Mutational analysis of a minibinder designed against an archaeal RNase III domain-containing protein

Target, from Candidatus Bathyarchaeota archaeon (possibly one domain of the protein): MKIRKQIKIRDITITKHLALFGDSIVNFIYSCAWTYLSKKPYGFKVSSYKLARAISIAGLRSALPSGLTAHELANIYEALTAYVFLSGSMTVDEMIRILSSKWREINDKNDADIYSLAYLFKEICKKIRVNLS

Starting design, a 93-residue minibinder: NEEAEAEFRRKLAEQRKKIQKVADSDDEDSDEELFELIVEYIELQFEHLIRLLEEEDEENSELLRKAFEKNGEQLLKNFSEKFEEEEEEEEEE

The two are predicted to dock like this:
């Protein structure tokens, strides 16, 4: 089952353990960024729509297999986030600062959180050297 | 505090090595050990985040600490719930 549903990005195998963990880390990062900006505590679950749109806005859709659903794109976002976290390439404080700093910069735009998630995704891809050019 | 930053980086590197070793073992019974090691890894980073927050914004530090702790508790709760869910291949998400 796991192998038949696995999606690989530059030799990074998306496994049950990465998927299980990545969802939690993304929600944590997003919630902490919001809390820092608003000074109001709140716990969010980030929708698959937002993550899928973030990947598209980041301009990385062409680097991924065609025909992926929004759910599959969200899983990629989550898995890559878990990967940089577990590999030590990025820490949660770094990811929270990247997200909150971009979000503060563009907080007057519609979908500012989605554009900030896109910015964070670009930084994650740089850390794992996913080809953007 | 440079000593605290160096200690954090050292502990983080040591914990990552433990995680990698268990992840590479191919032992099916290692999933619970992996979960516990990942929880410890999260806790190390959370403690570091709180320390940085207190240094950056002492005036709002108590408010932000409580909020971040609540978010961290939710993270661990969600992670625990997903871990305790069946290892079955049927997923709704």
């Amino acid at each position: 089952m796991k192998i038949r549903k696995q999606i690989k990005i530059r030799d990074i195998t998306i496994t049950k353990h990465l998927a299980l963990f990545g969802d939690s880390i993304v929600n944590f990062i997003y919630s902490c960024a919001w809390t820092y900006l608003s000074k109001k505590p709140y716990g969010f679950k980030v929708s698959s729509y937002k993550l899928a749109r973030a990947i598209s806005i980041a301009g990385l859709r062409s680097a991924l297999p065609s025909g992926l659903t929004a759910h599959e794109l969200a899983n990629i976002y989550e898995a890559l986030t878990a990967y940089v976290f577990l590999s030590g390439s990025m820490t949660v404080d770094e990811m929270i600062r990247i997200l909150s700093s971009k979000w503060r910069e563009i907080n007057d735009k519609n979908d500012a959180d989605i554009y900030s998630l896109a910015y964070l995704f670009k930084e994650i891809c740089k850390k794992i050297r996913v080809n953007l050019s | 505090n440079e000593e605290a930053e160096a200690e954090f980086r050292r502990k983080l590197a040591e914990q990552r090595k433990k995680i990698q070793k268990v992840a590479d073992s191919d032992d099916e019974d290692s999933d619970e050990e992996l979960f516990e090691l990942i929880v410890e890894y999260i806790e190390l980073q959370f403690e570091h985040l709180i320390r940085l927050l207190e240094e950056e914004d002492e005036e709002n530090s108590e408010l932000l600490r409580k909020a971040f702790e609540k978010n961290g508790e939710q993270l661990l709760k969600n992670f625990s719930e997903k871990f305790e869910e069946e290892e079955e291949e049927e997923e709704e998400e």

The site was largely helical. On the target, Phe21, Ile25, Phe28, Cys32 and Phe85 offered nonpolar surface, accompanied by Thr35, Tyr36 and a Lys39–Pro41 loop, with charged residues such as Asp23, Asp93 and Arg97. The starting design engaged it mainly through its second and third helices. All structures were modeled, and every outcome is a prediction drawn from the modeled interface, not a measurement. Mutations were made in the binder, and each mutant was compared with the current lead, initially the starting design. Residues belong to the binder unless identified as the target's.

Asp57Asn/Phe68Glu altered a loop residue that grazed target Lys39 and a third-helix ring that rested on target Cys32 and Thr35. The mutant underperformed severely in silico. It could not be placed reliably on the target, possibly because a carboxylate was a poor substitute for a ring on this weakly polar patch.

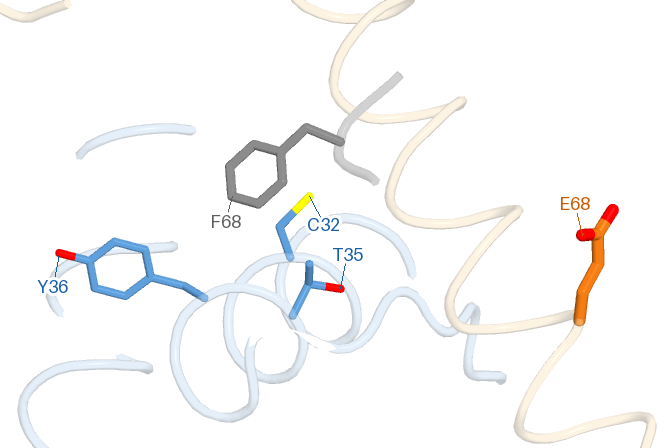
Phe68Glu, overlaid on the earlier pose, by target Cys32, Thr35 and Tyr36; in close-ups the old side chain is gray, the new one orange and target residues blue. Each close-up shows one of several predicted models, with close polar atoms joined by dashes; only those that persist from model to model count as bonds in the text.

In Arg16Lys/Phe79Tyr, the original arginine lay against target Leu86 and Ser87, hydrogen bonding to the latter's backbone, while Phe79 met target Phe21. The pair was predicted to be highly damaging, and no dependable pose emerged. Although both changes were conservative, lysine offers fewer hydrogen-bond donors, and the tyrosine hydroxyl may have been unwelcome in a nonpolar contact.

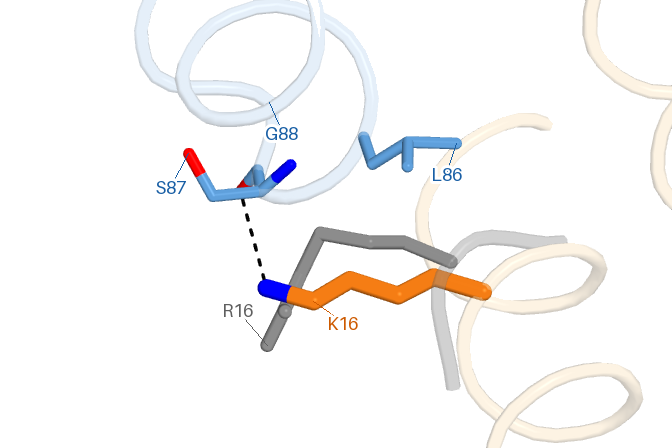
Arg16Lys near target Leu86, Ser87 and Gly88.

Tyr41Leu/Leu49Val/Phe68Tyr changed the Phe68 ring along with two second-helix residues. Tyr41 had touched target Phe85 and Leu86 and hydrogen bonded to the Phe85 backbone, and Leu49 had contacted target Phe28, Asp93 and Ile96. This mutant fell far below the current lead in silico, with no credible binding mode. Leucine cannot make the tyrosine's hydrogen bond and valine has a shorter reach, but the individual costs were unresolved.

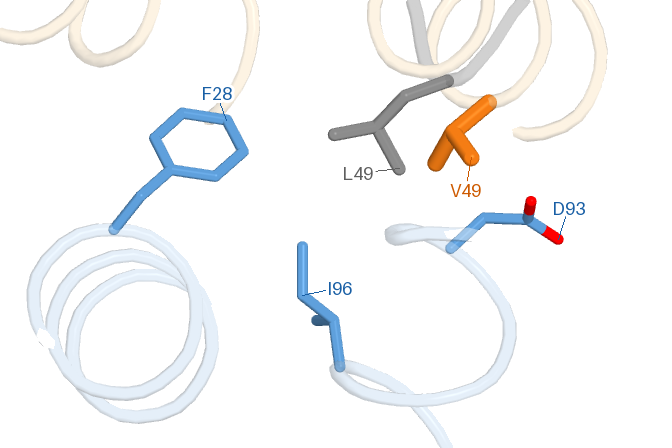
Leu49Val, overlaid on the earlier pose, with target Phe28, Asp93 and Ile96.

Asn78Asp/Glu86Leu replaced third-helix residues that only brushed target Ser24 and Lys16, respectively. It outperformed the starting design in silico and became the current lead. Asp78 remained marginal, whereas binder Leu86 settled against target His17, Leu20 and Phe21. Glu56 also gained a hydrogen bond to target Tyr36, although some packing elsewhere was lost. Covering the nonpolar patch with leucine was a plausible, though unisolated, source of the gain.

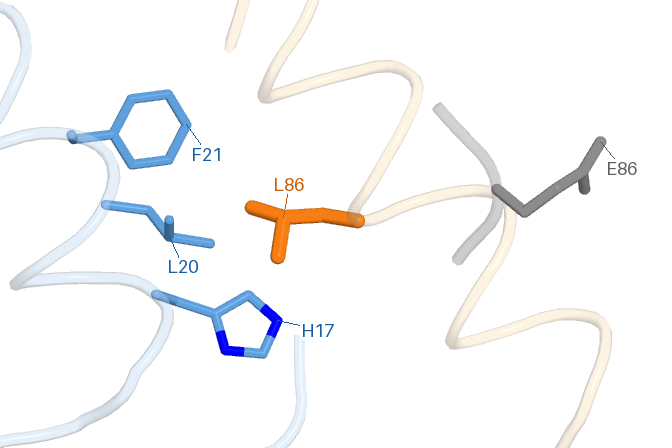
Glu86Leu with target His17, Leu20 and Phe21, the old binder overlaid on the new pose.

Ile38Ser/Phe79Asp/Leu86Ile altered that new leucine, together with Ile38, which touched target Leu86, and Phe79, which now covered target Phe21, Ser24 and Ile25. The combination was predicted to be severely damaging. Its pose was uncertain, but exchanging two hydrophobic contacts for small polar side chains could account for the result, whatever the effect of isoleucine.

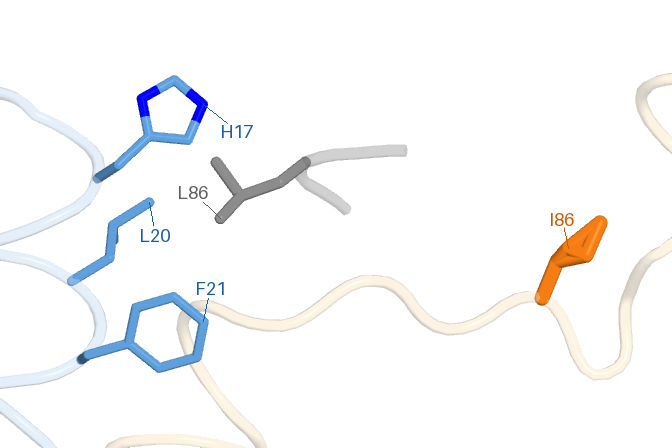
Leu86Ile, overlaid on the earlier pose, with target His17, Leu20 and Phe21.

Ile38Trp/Leu53Gln changed second-helix residues lying against target Leu86 and Tyr36, respectively. In silico, it underperformed by a wide margin. Trp38 kept its contact, but Gln53 scarcely reached target Tyr36, and hydrogen bonds from Glu56 to that tyrosine and from Lys82 to the target Leu20 backbone disappeared. Weaker nonpolar cover of the tyrosine may have contributed, as may the bulk of tryptophan.

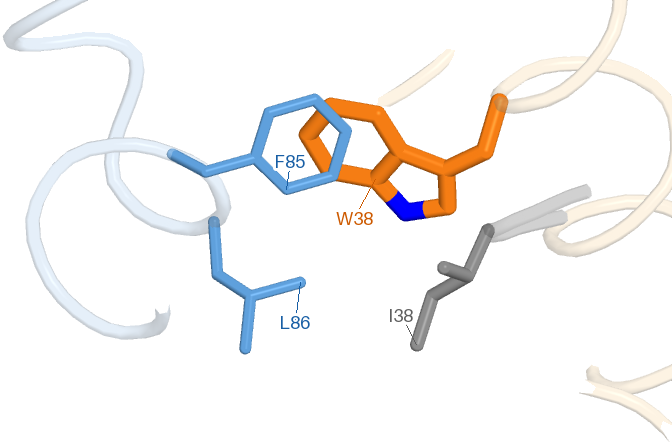
Ile38Trp beside target Phe85 and Leu86.

In His48Lys/Leu64Gln/Asn71Lys, the histidine had been peripheral to target Asp93, and the leucine had contacted target Thr35, Tyr36 and Lys39. Asn71 had sat against target Phe28, Ser31 and Cys32, hydrogen bonding to target Thr35 and the backbones of target Ser31 and Tyr42. The changes were predicted to be very damaging, and the model found no convincing pose. A long, charged side chain was probably hard to accommodate at 71, and glutamine reduced the hydrophobicity at 64.

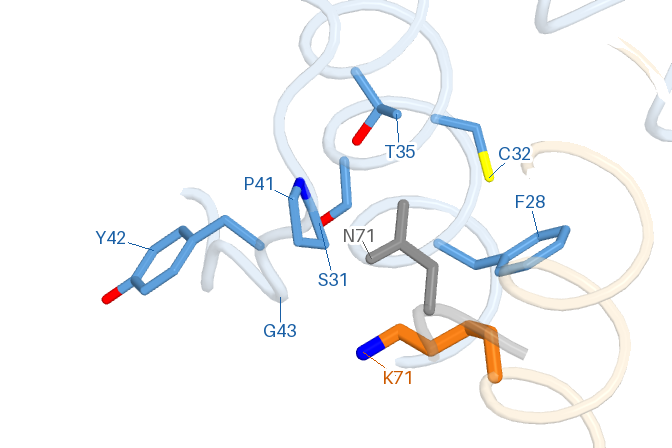
Asn71Lys, overlaid on the earlier pose, with target Phe28, Ser31, Cys32, Thr35 and Pro41 to Gly43.

Leu53Asp/Leu86Gln exchanged the leucine on target Tyr36 and the one on target His17, Leu20 and Phe21. The mutant greatly underperformed the current lead in silico. Asp53 formed a hydrogen bond to target Tyr36 while Glu56 lost its own, and Gln86 retained only target His17. The new polar contact apparently could not repay the lost hydrophobic packing.

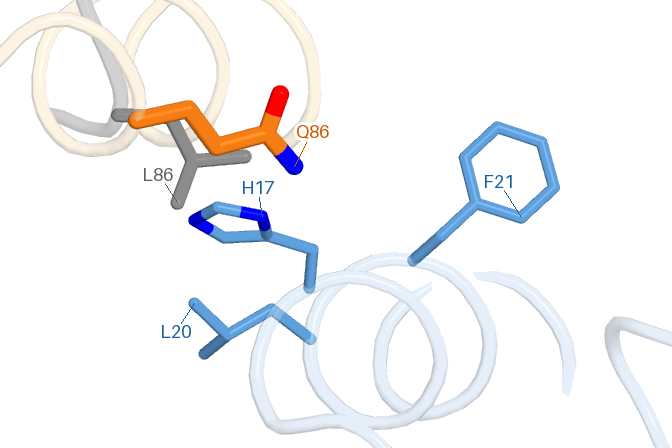
Leu86Gln with target His17, Leu20 and Phe21.

Ala67Leu/Asp78Asn enlarged an alanine touching target Pro41 and restored the original residue at the edge of target Ser24. This was predicted to be damaging, though less so than the earlier losses. Leu67 spread across target Thr35, Lys39, Lys40 and Pro41, and Asn78 stayed marginal. However, Leu63 lost target Lys39, and Glu56 and Phe68 lost their interactions with target Tyr36. The larger side chain may have displaced its neighbors, although a cost from removing the aspartate could not be excluded.

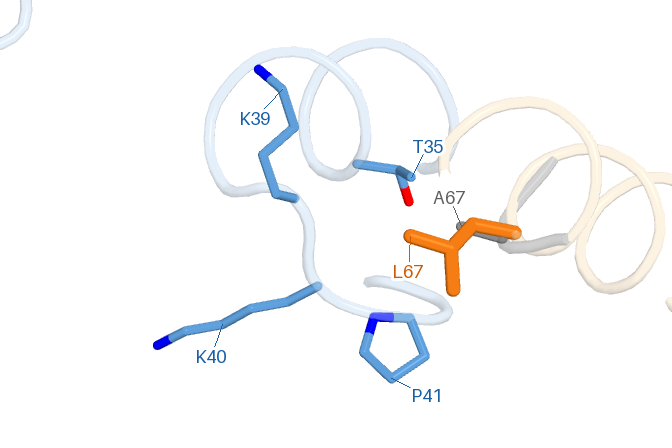
Ala67Leu with target Thr35, Lys39, Lys40 and Pro41.

Gln45Arg/Phe68Leu replaced a glutamine that lay against target Phe85, Thr91 and Val92 and hydrogen bonded to the Val92 backbone, plus the ring then covering target Cys32, Thr35 and Tyr36. Severe damage was predicted, and no reliable complex was obtained. Arginine may have been too long for the glutamine's niche, and leucine may have filled the ring's space poorly.

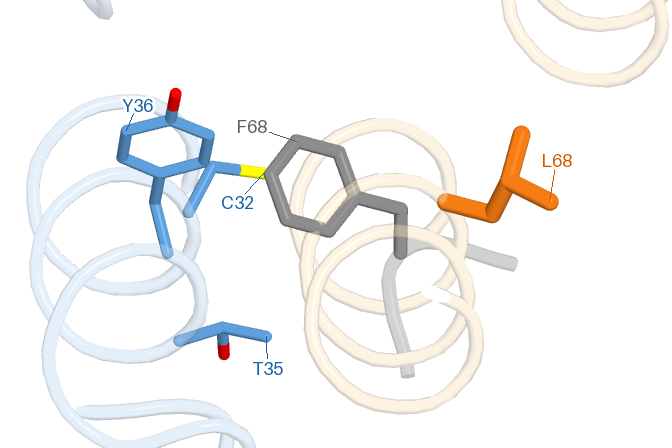
Phe68Leu, overlaid on the earlier pose, with target Cys32, Thr35 and Tyr36.

Before the mutations Leu49Ile/Glu56Phe/Leu86Tyr, Leu49 contacted target Asp93 and Ile96, Glu56 hydrogen bonded to target Tyr36, and binder Leu86 covered target His17, Leu20 and Phe21. The mutant underperformed heavily in silico. Ile49 lost target Ile96, Phe56 made only glancing contact with target Tyr36, and Tyr86 kept target His17 alone. Shape thus seemed to matter as well as hydrophobicity.

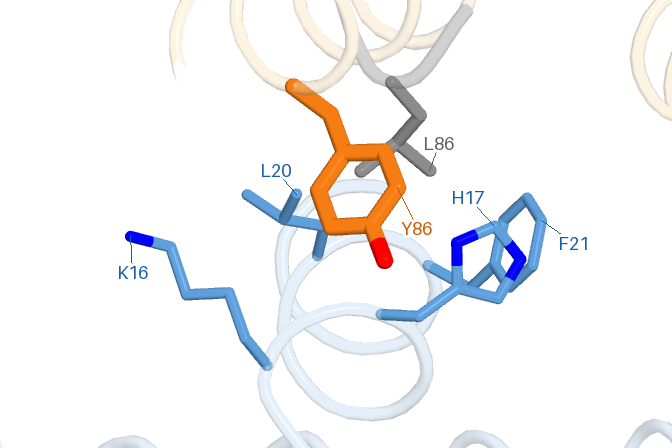
Leu86Tyr with target Lys16, His17, Leu20 and Phe21.

Leu63Phe/Asn71Leu changed a leucine against target Lys39 and the asparagine that hydrogen bonded beside target Phe28, Ser31 and Cys32. The pair was predicted to be strongly advantageous and was adopted as the current lead. Phe63 extended along target Lys39, Lys40 and Pro41, while Leu71 kept the asparagine's packing partners without its hydrogen bonds. Leu64, Ala67 and Phe68 each gave up some contact. The ring probably suited the proline and the aliphatic stems of the lysines, and leucine may have been cheaper to bury than an amide, but neither mutation was tested alone.

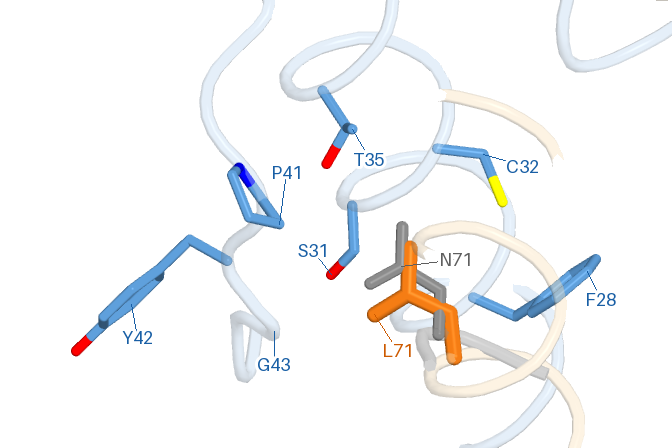
Asn71Leu with target Phe28, Ser31, Cys32, Thr35 and Pro41 to Gly43.

Leu71Arg/Leu86Lys put positive charges in place of the leucines on target Phe28, Ser31 and Cys32 and on target His17 and Leu20. A large in silico underperformance followed. Arg71 additionally reached target Tyr42 and Gly43, but Lys86 lost target Leu20, and Tyr41 lost its hydrogen bond to the target Phe85 backbone. The cost of desolvating charges probably outweighed the wider contact.

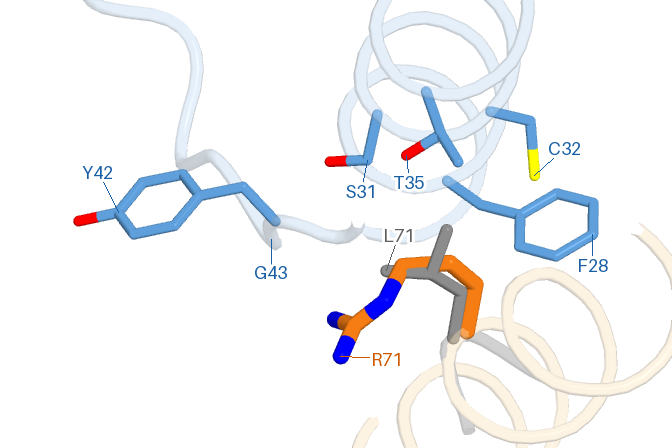
Leu71Arg with target Phe28, Ser31, Cys32, Thr35, Tyr42 and Gly43.

Arg16Leu/Phe68Glu removed the first-helix arginine lying on target Ser87 and the ring on target Cys32 and Thr35. The changes were predicted to be highly damaging. Leu16 shifted to target Gly88, Glu68 made no persistent contact, and nearby Asn60, Phe63 and Leu64 each lost packing. This suggested that the ring helped seat its stretch of the third helix, though the arginine's loss may also have counted.

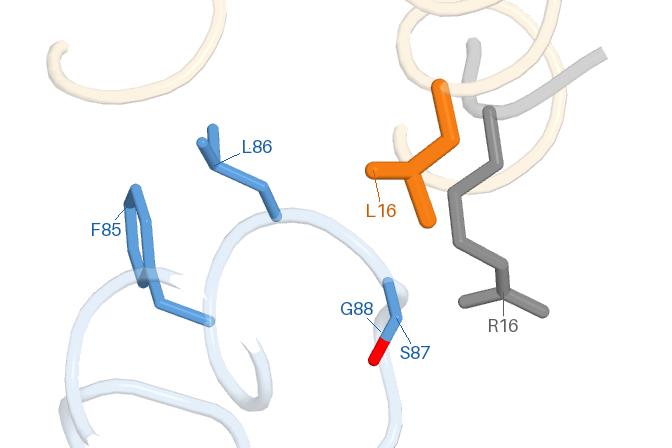
Arg16Leu near target Phe85, Leu86, Ser87 and Gly88.

In Phe46Ile/Asn60Asp/Leu75Phe, the original residues touched target Phe28, target Lys39, and target Ser24 and Phe28, respectively. The mutant outperformed the current lead in silico and replaced it. Ile46 largely withdrew from target Phe28, Asp60 formed a salt bridge with target Lys39, and Phe75 spanned target Phe21, Ser24, Ile25 and Phe28. Charge pairing and broader aromatic packing were both plausible contributors, and the smaller residue at 46 may have left room for the new ring.

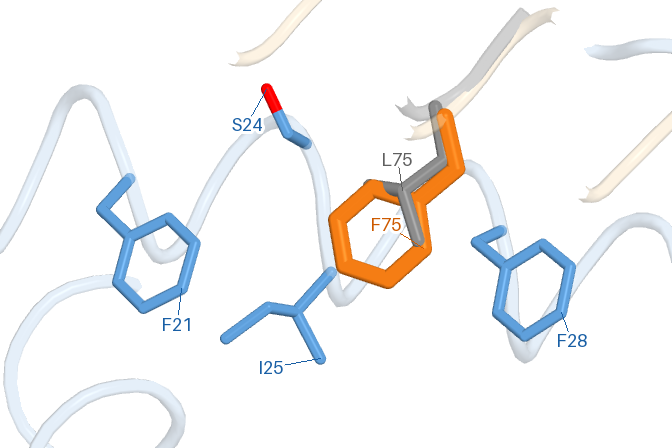
Leu75Phe with target Phe21, Ser24, Ile25 and Phe28.

Glu14Ala/Phe83Trp changed two residues without persistent target contacts. It was predicted to be tolerated, with no clear change, and was not carried forward. Ala14 remained off the interface. Trp83 and binder Leu86 gained contact with target Phe21 as Ile38, Ile42 and Phe75 lost it, suggesting that packing had merely been redistributed.

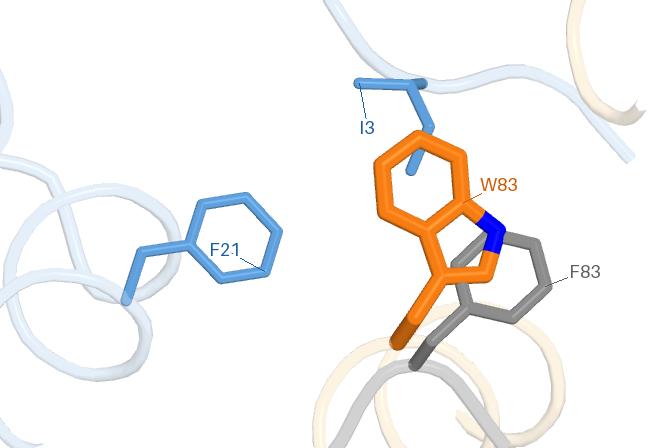
Phe83Trp with target Ile3 and Phe21.

The best design carried Phe46Ile/Asn60Asp/Leu63Phe/Asn71Leu/Leu75Phe/Asn78Asp/Glu86Leu. It far outperformed the starting design in silico, and its interface was predicted with confidence.

Final sequence: NEEAEAEFRRKLAEQRKKIQKVADSDDEDSDEELFELIVEYIELQIEHLIRLLEEEDEEDSEFLRKAFEKLGEQFLKDFSEKFEELEEEEEEE

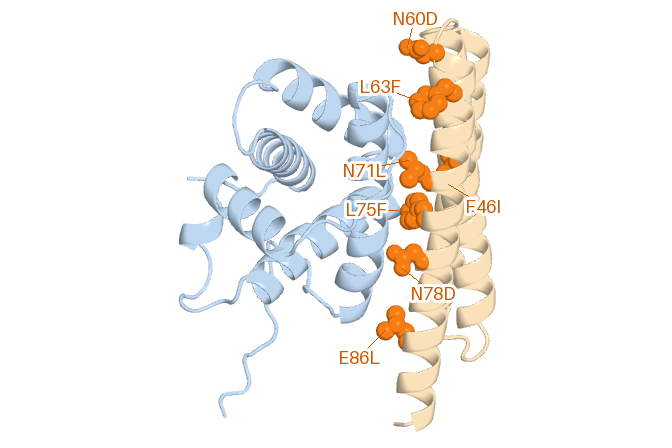
The final complex, with the target in pale blue, the binder in pale orange and side chains differing from the start as orange spheres.

Overall, the predictions favored well-fitted hydrophobic side chains along the third helix, with the caveat that every mutation was assessed in combination. These were Phe63 on the target Lys39–Pro41 loop, Leu64 and Phe68 around target Thr35, Leu71 by target Phe28 and Cys32, Phe75 and Phe79 at target Phe21, and leucine at 86 on target His17 and Leu20. On the second helix, they favored keeping Ile38 and the leucines at 49 and 53, along with Tyr41 and Gln45, which hydrogen bonded to the target backbone, as did Arg16 from the first helix. Complementary charges flanked this core, with Glu56, Asp60, Lys82 and Glu89 pairing with target Arg97, Lys39, Asp23 and Lys16, respectively. The predictions disfavored mutants that put polar or charged groups in place of the packing residues, branched residues in place of the leucines at 49 and 86, extra bulk at 67, or any tested replacement in place of Phe68.